# Mutations in a nanobody designed against ribosomal protein bS16

The starting design was a nanobody (VHH) modelled on the small ribosomal subunit protein bS16 from Leptospira. Its CDR1 and CDR2 loops sat against a strand surface and neighbouring loops, while CDR3 stretched across the strands to a helix. All structures and binding effects here are model predictions, and experiments might show otherwise.

Target sequence: MVKIRLQRTGAKNNPHYRVVAADARSPRDGKFIDILGHYHPAEVKSQTVLDKEKILGWLSKGAQPTGTVLNLIKHEGIWAEYKQSLKK

Starting nanobody: QVQLVESGGGSVQAGGSLRLSCAASGQNFDIDRAGWFRQAPGKEREGVAALDARSGRTYYADSVKGRFTVSLDNAKNTVYLQMNSLKPEDTALYYCAAIVLLRDSDGYEELEEYWGQGTQVTVSA

Structure prediction before any mutation:
């Protein structure tokens, strides 16, 4: 089972979150399959950078985003595109 | 499941002070990162202050540096924003947001973001 979830990066001078595809049973600091984007939630300017093509690919394979990742995907317009692709 | 509840908003004259609180409640969670955002009428929401609970590093908007201080009481799971030397341009609806580390009964951990409903701050000239 693959989830699309946040992973905290460990860099002391540039802490942020990555959006990753990972096995649902992998620990927080464990292996991930792919990096799908970055999220900086609590800086002066929140910044979300998502790889749309990778995310659409993983969604089509049945990967399950967490609630927070789903909100990011919706905000960036990727979820609407995914849902449109299912109408075919 | 975590809920964030803001308090401490209100009306104050310019030059005054307010302290906002954001209480996080739920089970089996730790605050990983917390922040304060604000939105004035007709303006976009902007980040005000943030705290990385793991490193203790804080971040502030230029417009509030030296006047506002963010802090975290881990024992109470409460994030504070001390606002000093308030100006009319600080008038806004203030929101708390946090990324928390959730743990389930099987030991799996997930990072999830929660937002409060907001508390109004009004600064009169």
């Amino acid at each position: 089972m693959v989830k699309i979830r946040l992973q905290r990066t460990g860099a002391k001078n540039n802490p942020h979150y990555r959006v990753v595809a990972a096995d649902a049973r992998s620990p927080r600091d464990g292996k991930f399959i792919d990096i799908l984007g970055h999220y900086h939630p609590a800086e002066v300017k929140s910044q979300t950078v998502l790889d749309k093509e990778k995310i659409l690919g993983w969604l089509s394979k049945g990967a399950q985003p967490t609630g927070t990742v789903l909100n990011l995907i919706k905000h960036e317009g990727i979820w609407a595109e995914y849902k449109q692709s299912l109408k075919k | 499941q975590v809920q964030l509840v803001e308090s401490g908003g209100g009306s104050v004259q310019a030059g005054g002070s307010l302290r906002l609180s954001c209480a996080a409640s739920g089970q089996n969670f730790d605050i990983d990162r917390a922040g304060w955002f604000r939105q004035a009428p007709g303006k976009e929401r902007e980040g005000v202050a943030a705290l990385d609970a793991r490193s203790g590093r804080t971040y502030y908007a230029d417009s509030v540096k030296g006047r506002f201080t963010v802090s975290l009481d881990n024992a109470k799971n409460t994030v504070y924003l001390q606002m000093n030397s308030l100006k009319p341009e600080d008038t806004a609806l203030y929101y708390c947001a946090a990324i928390v580390l959730l743990r389930d009964s099987d030991g799996y951990e997930e990072l999830e973001e929660y937002w409060g409903q907001g508390t109004q701050v009004t600064v009169s000239a």

Residues are numbered sequentially along each chain, not by an antibody scheme, and belong to the nanobody unless marked as the target's. Each candidate was built on and compared with the best design so far, called the template.

(1) R33F+L101S changed R33 in CDR1, which lay against target Y17 and A42, and L101 in CDR3, which lay against target R28. The pair was predicted to boost binding and became the template. F33 packed on target P41 and A42, S101 hydrogen-bonded to target R28, and R54 gained a salt bridge to target D29. A ring plausibly suited the nonpolar proline and alanine, but neither mutation could be credited alone.

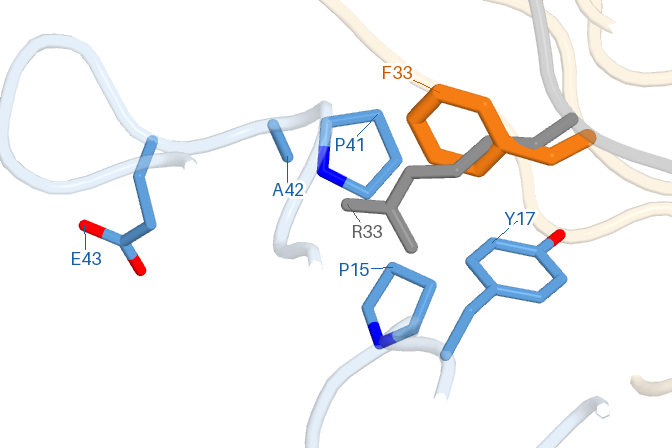
R33F near target P15, Y17, P41 and A42, with the old side chain gray, the new one orange and target residues blue. Only one of the repeated predictions is pictured each time, with dashes for its possible hydrogen bonds; the description keeps to bonds found in a majority of the models.

(2) F33L+E109S replaced the ring on target P41 and A42 and a CDR3 glutamate salt-bridged to target R28. Predicted binding was essentially unchanged, so the template stayed. L33 met target P15 and P41, and S109 hydrogen-bonded to target R28. These contacts, and a new bridge from E110 to target R5, may have offset the losses.

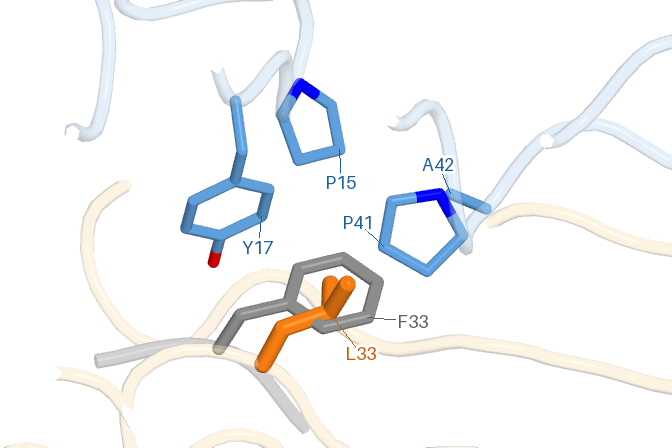
F33L with target P15, Y17, P41 and A42.

(3) D32W replaced a CDR1 aspartate that formed a salt bridge with target R8 and a hydrogen bond with target Y17. It was predicted to diminish binding sharply and was dropped. No reliable pose emerged. Tryptophan probably failed because it is bulky and cannot balance the arginine's charge.

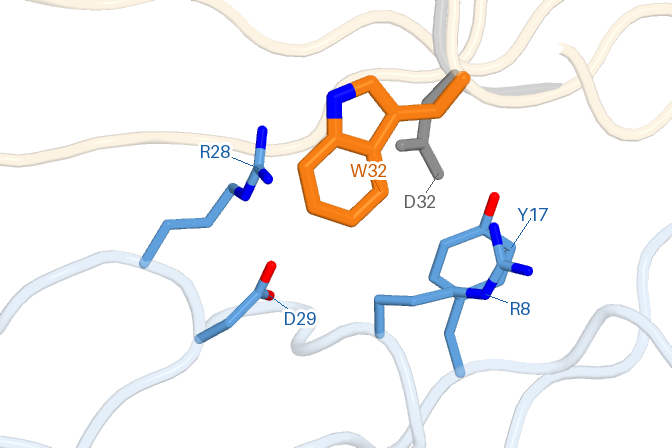
D32W laid onto the template's pose, beside target R8, Y17, R28 and D29.

(4) Y108W+E110Y altered two CDR3 residues, one resting on target R25 and the other salt-bridged to target K3. The candidate was predicted to diminish binding and was set aside. W108 kept the contact with target R25, whereas Y110 only grazed target R28. The lost charge pair was the likelier cause, although the mutations were not separated.

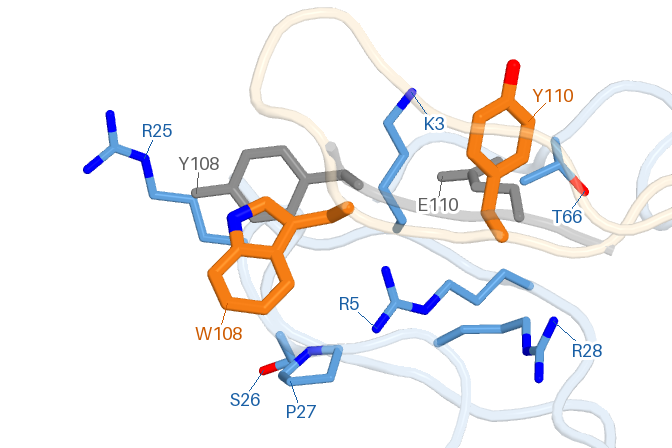
Y108W+E110Y with target K3, R5, R25 and R28.

(5) D52P+L111I removed a CDR2 salt bridge to target R8 and reshaped a CDR3 leucine touching target L6, Q7, R8, Y17 and R28. Together they were predicted to diminish binding, and neither was kept. P52 met target P15, I111 lost target Q7 and R8, and R54 lost its bridge to target D29. Either the missing charge or isoleucine's different branching could have been responsible.

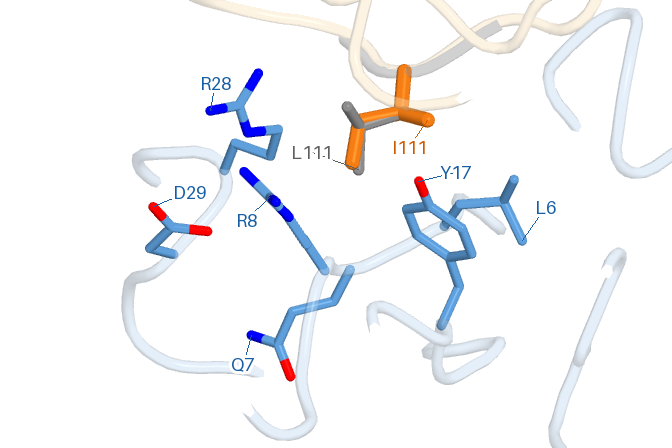
L111I with target L6, Q7, R8, Y17 and R28.

(6) S101M replaced the serine hydrogen-bonded to target R28. Predicted binding held level, and the serine stayed. M101 packed against the same arginine, suggesting that the hydrogen bond was dispensable.

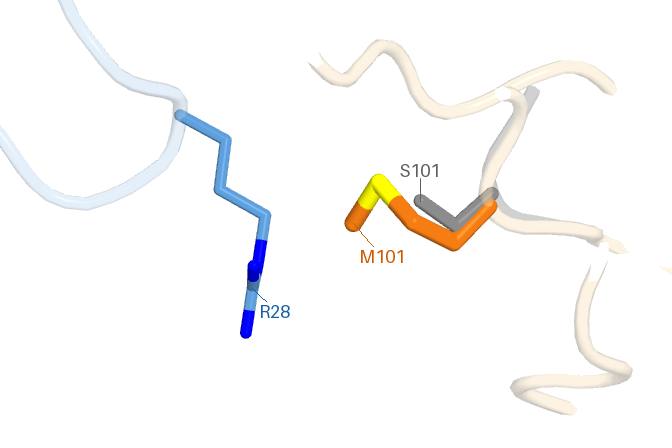
S101M beside target R28.

(7) Y59N+I99L changed a CDR2 tyrosine on target P15 and a CDR3 isoleucine on target Y17, Y39 and P41. This combination was predicted to diminish binding and was discarded. Its placement was too uncertain to assign contacts. Leucine may have fitted the cluster of rings less well, but an effect of N59 could not be excluded.

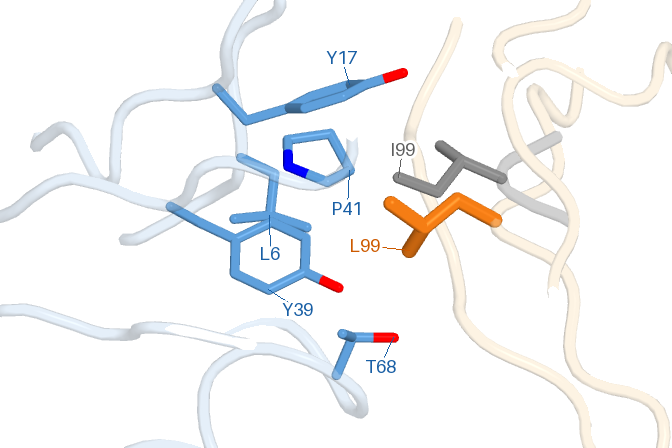
I99L with target L6, Y17, Y39 and P41.

(8) S101R put a long, positive side chain in place of the hydrogen bond to target R28. The prediction showed no appreciable change in binding, and the template stood. R101 found no consistent partner, so this position apparently contributed little.

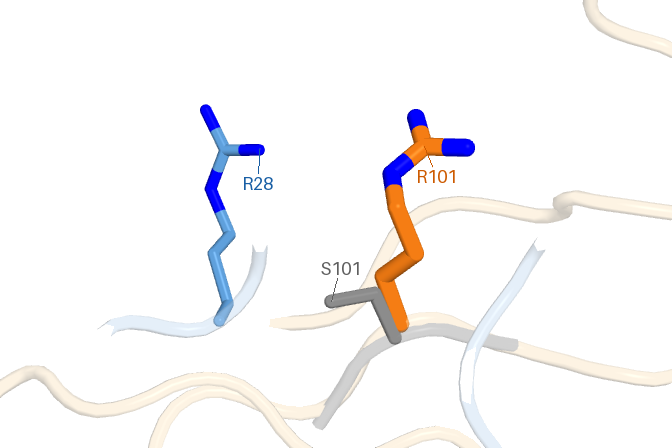
S101R beside target R28.

(9) R57Y replaced a CDR2 arginine that only brushed target N13. It was predicted to be neutral for binding and was not adopted. Y57 packed on target N13, and S55 hydrogen-bonded to the backbone of target K12. These additions were perhaps too peripheral to matter.

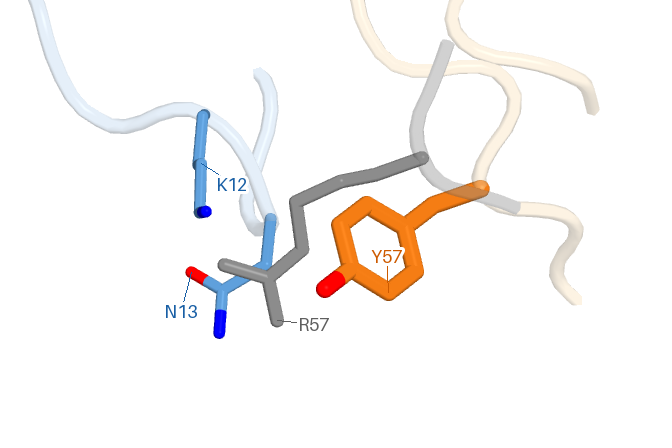
R57Y with target K12 and N13.

(10) Y108S removed the ring lying on target R25. Predicted binding stayed much the same, and the tyrosine was retained. S108 made no lasting contact, suggesting that the ring was expendable and pointing further toward E110Y as the liability in candidate 4.

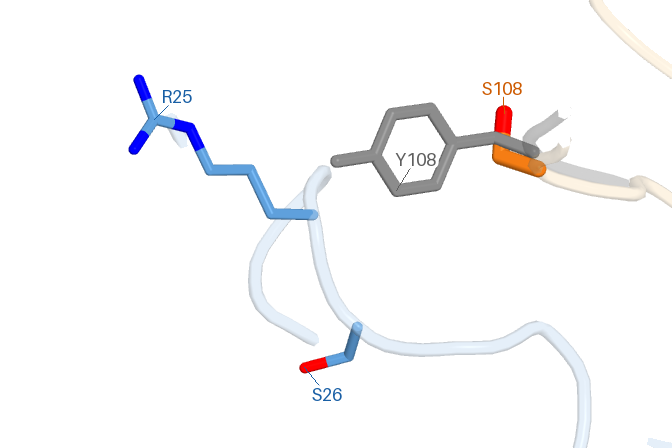
Y108S with target R25 and S26.

(11) E109W replaced the glutamate that packed and formed a salt bridge against target R28. The mutation was predicted to boost binding and entered the template. W109 itself scarcely reached that arginine, but D104 and D106 gained salt bridges to target K3, and Y108 met target A24. The benefit may therefore have come indirectly, through a resettled CDR3.

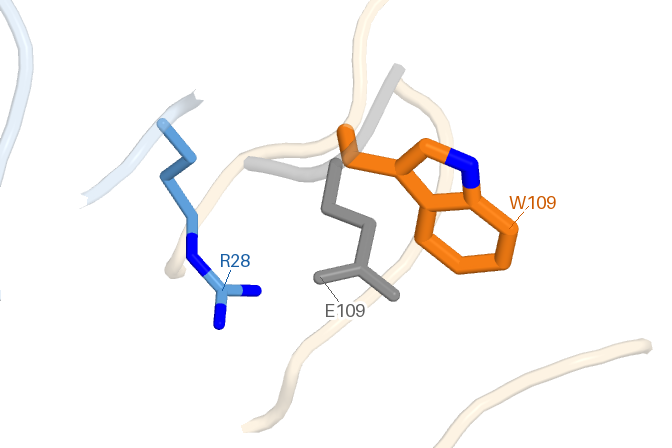
E109W beside target R28.

(12) L111D introduced an acid where leucine contacted target L6, Q7, R8, Y17 and R28. It was predicted to diminish binding greatly and was rejected. D111 kept only target Y17 and R28, while the bridges from D106 to target K3 and from E110 to target R5 disappeared. Despite the nearby arginines, this site seemed to need nonpolar bulk.

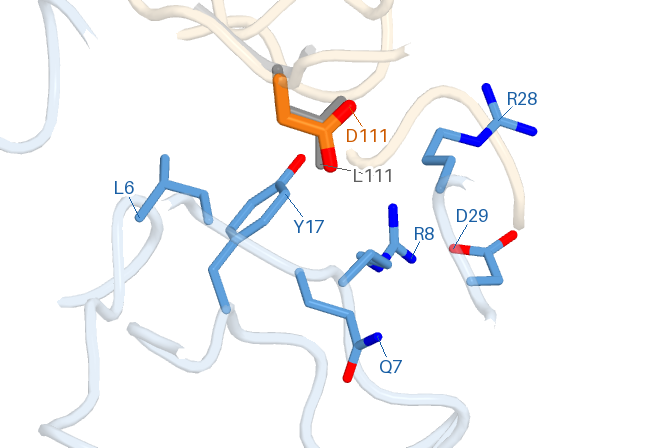
L111D with target L6, Q7, R8, Y17 and R28.

(13) D32N+D52A neutralized both aspartates paired with target R8, the first also hydrogen-bonded to target Y17. The pair was predicted to diminish binding severely and was not kept. No dependable pose was found. Since asparagine nearly matches aspartate in size, the result implicated charge, without showing which position mattered more.

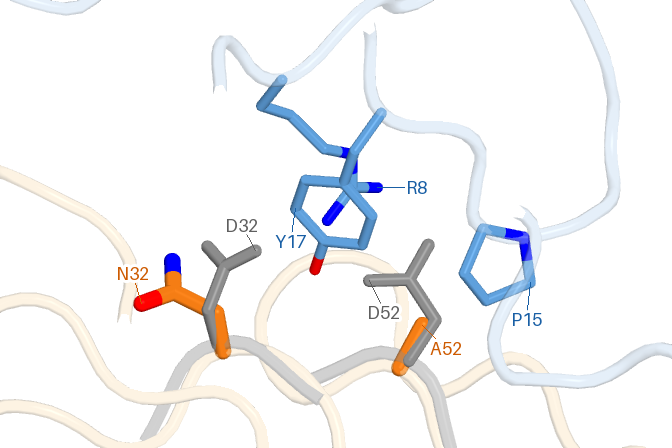
D32N+D52A laid onto the template's pose, with target R8, P15 and Y17.

(14) D32W, now alongside W109, again replaced the aspartate bonded to target R8 and Y17. It was predicted to diminish binding steeply, and D32 stayed. The nanobody had no well-defined placement, so the altered CDR3 apparently could not compensate.

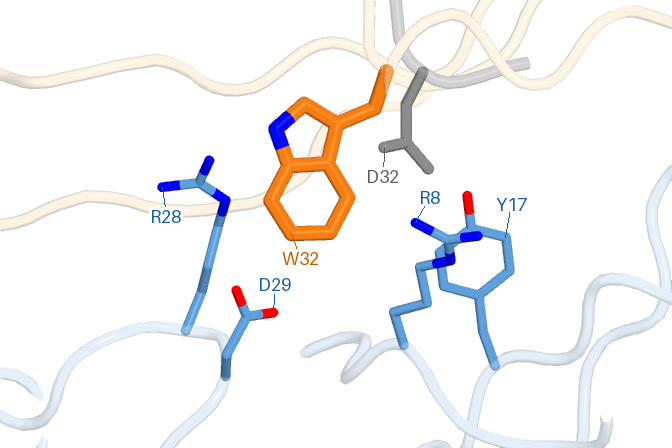
D32W with target R8, Y17, R28 and D29.

(15) Y59Q replaced a tyrosine that by now packed on target N14 and P15 and hydrogen-bonded to the backbone of target N13. Glutamine was predicted to boost binding and was carried forward. Q59 only skimmed target N14 and A42, and D106 lost its bridge to target K3. The contacts did not explain the gain. The ring was evidently unnecessary, which cast more suspicion on I99L in candidate 7.

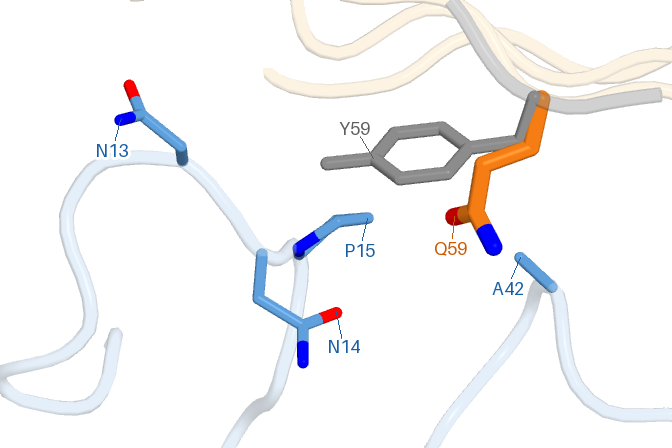
Y59Q with target N13, N14, P15 and A42.

(16) L111D, in the Q59 template, again replaced the leucine spanning target L6, Q7, R8, Y17 and R28. It was predicted to diminish binding substantially and was dropped. D111 touched only target Y17, I99 lost target Y39, and E110 lost target R5. New contacts from S101 and W109 did not make up for this, suggesting that the leucine also positioned its neighbours.

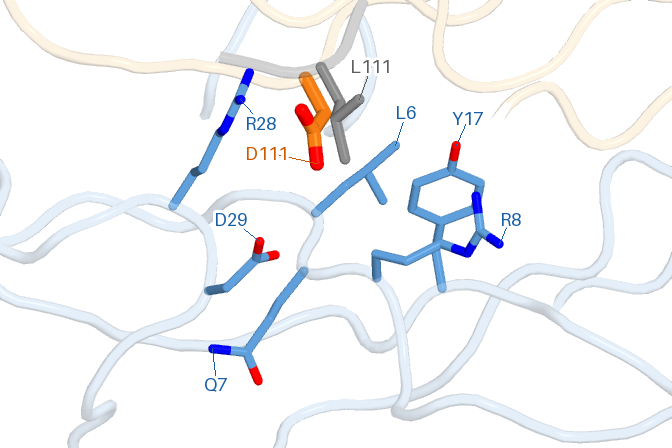
L111D with target L6, Q7, R8, Y17 and R28.

(17) D32W, in the same template, removed the salt bridge to target R8 and the hydrogen bond to target Y17. Once more it was predicted to diminish binding sharply and was discarded. The pose was unresolved, consistent with a need for a small acid here in all three backgrounds.

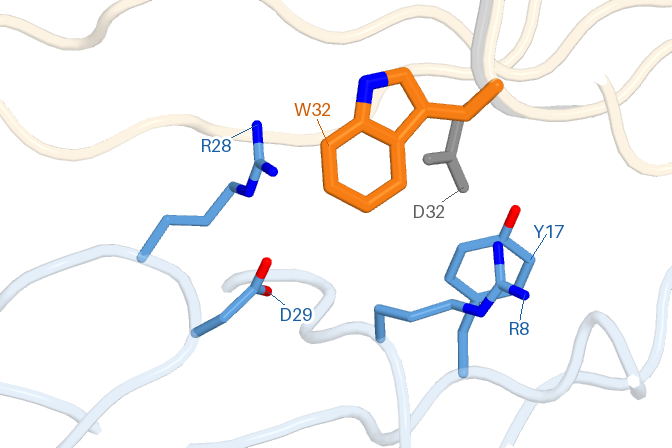
D32W laid onto the template's pose, beside target R8, Y17, R28 and D29.

The best design carried R33F+Y59Q+L101S+E109W. It was predicted to bind far better than the start, with moderate confidence in the modelled interface.

Final nanobody: QVQLVESGGGSVQAGGSLRLSCAASGQNFDIDFAGWFRQAPGKEREGVAALDARSGRTQYADSVKGRFTVSLDNAKNTVYLQMNSLKPEDTALYYCAAIVSLRDSDGYWELEEYWGQGTQVTVSA

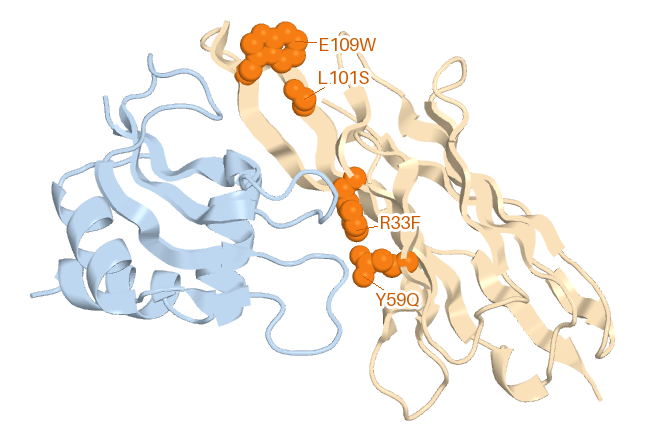
The final complex, with the target pale blue, the nanobody pale orange and side chains that differ from the start as orange spheres.

Overall, the predictions favored acids facing the target's basic residues and closely fitted nonpolar side chains around target Y17. The clearest preferences were aspartate at 32, against target R8 and Y17, and leucine at 111, across target L6 to R8. Evidence from paired mutations also supported D52 beside target R8, E110 beside target K3 and R5, I99 on target Y17, Y39 and P41, and a nonpolar residue at 33 near target P41. E112 and E113 hydrogen-bonded to target T68 and Y39, respectively, but were never varied.

Positions 57, 101 and 108 tolerated quite different side chains, while glutamine at 59 and tryptophan at 109 were favored despite little direct contact. The changes to avoid, according to the predictions, were a bulky neutral residue at 32, neutralizing both acids at target R8, and placing an acid at 111.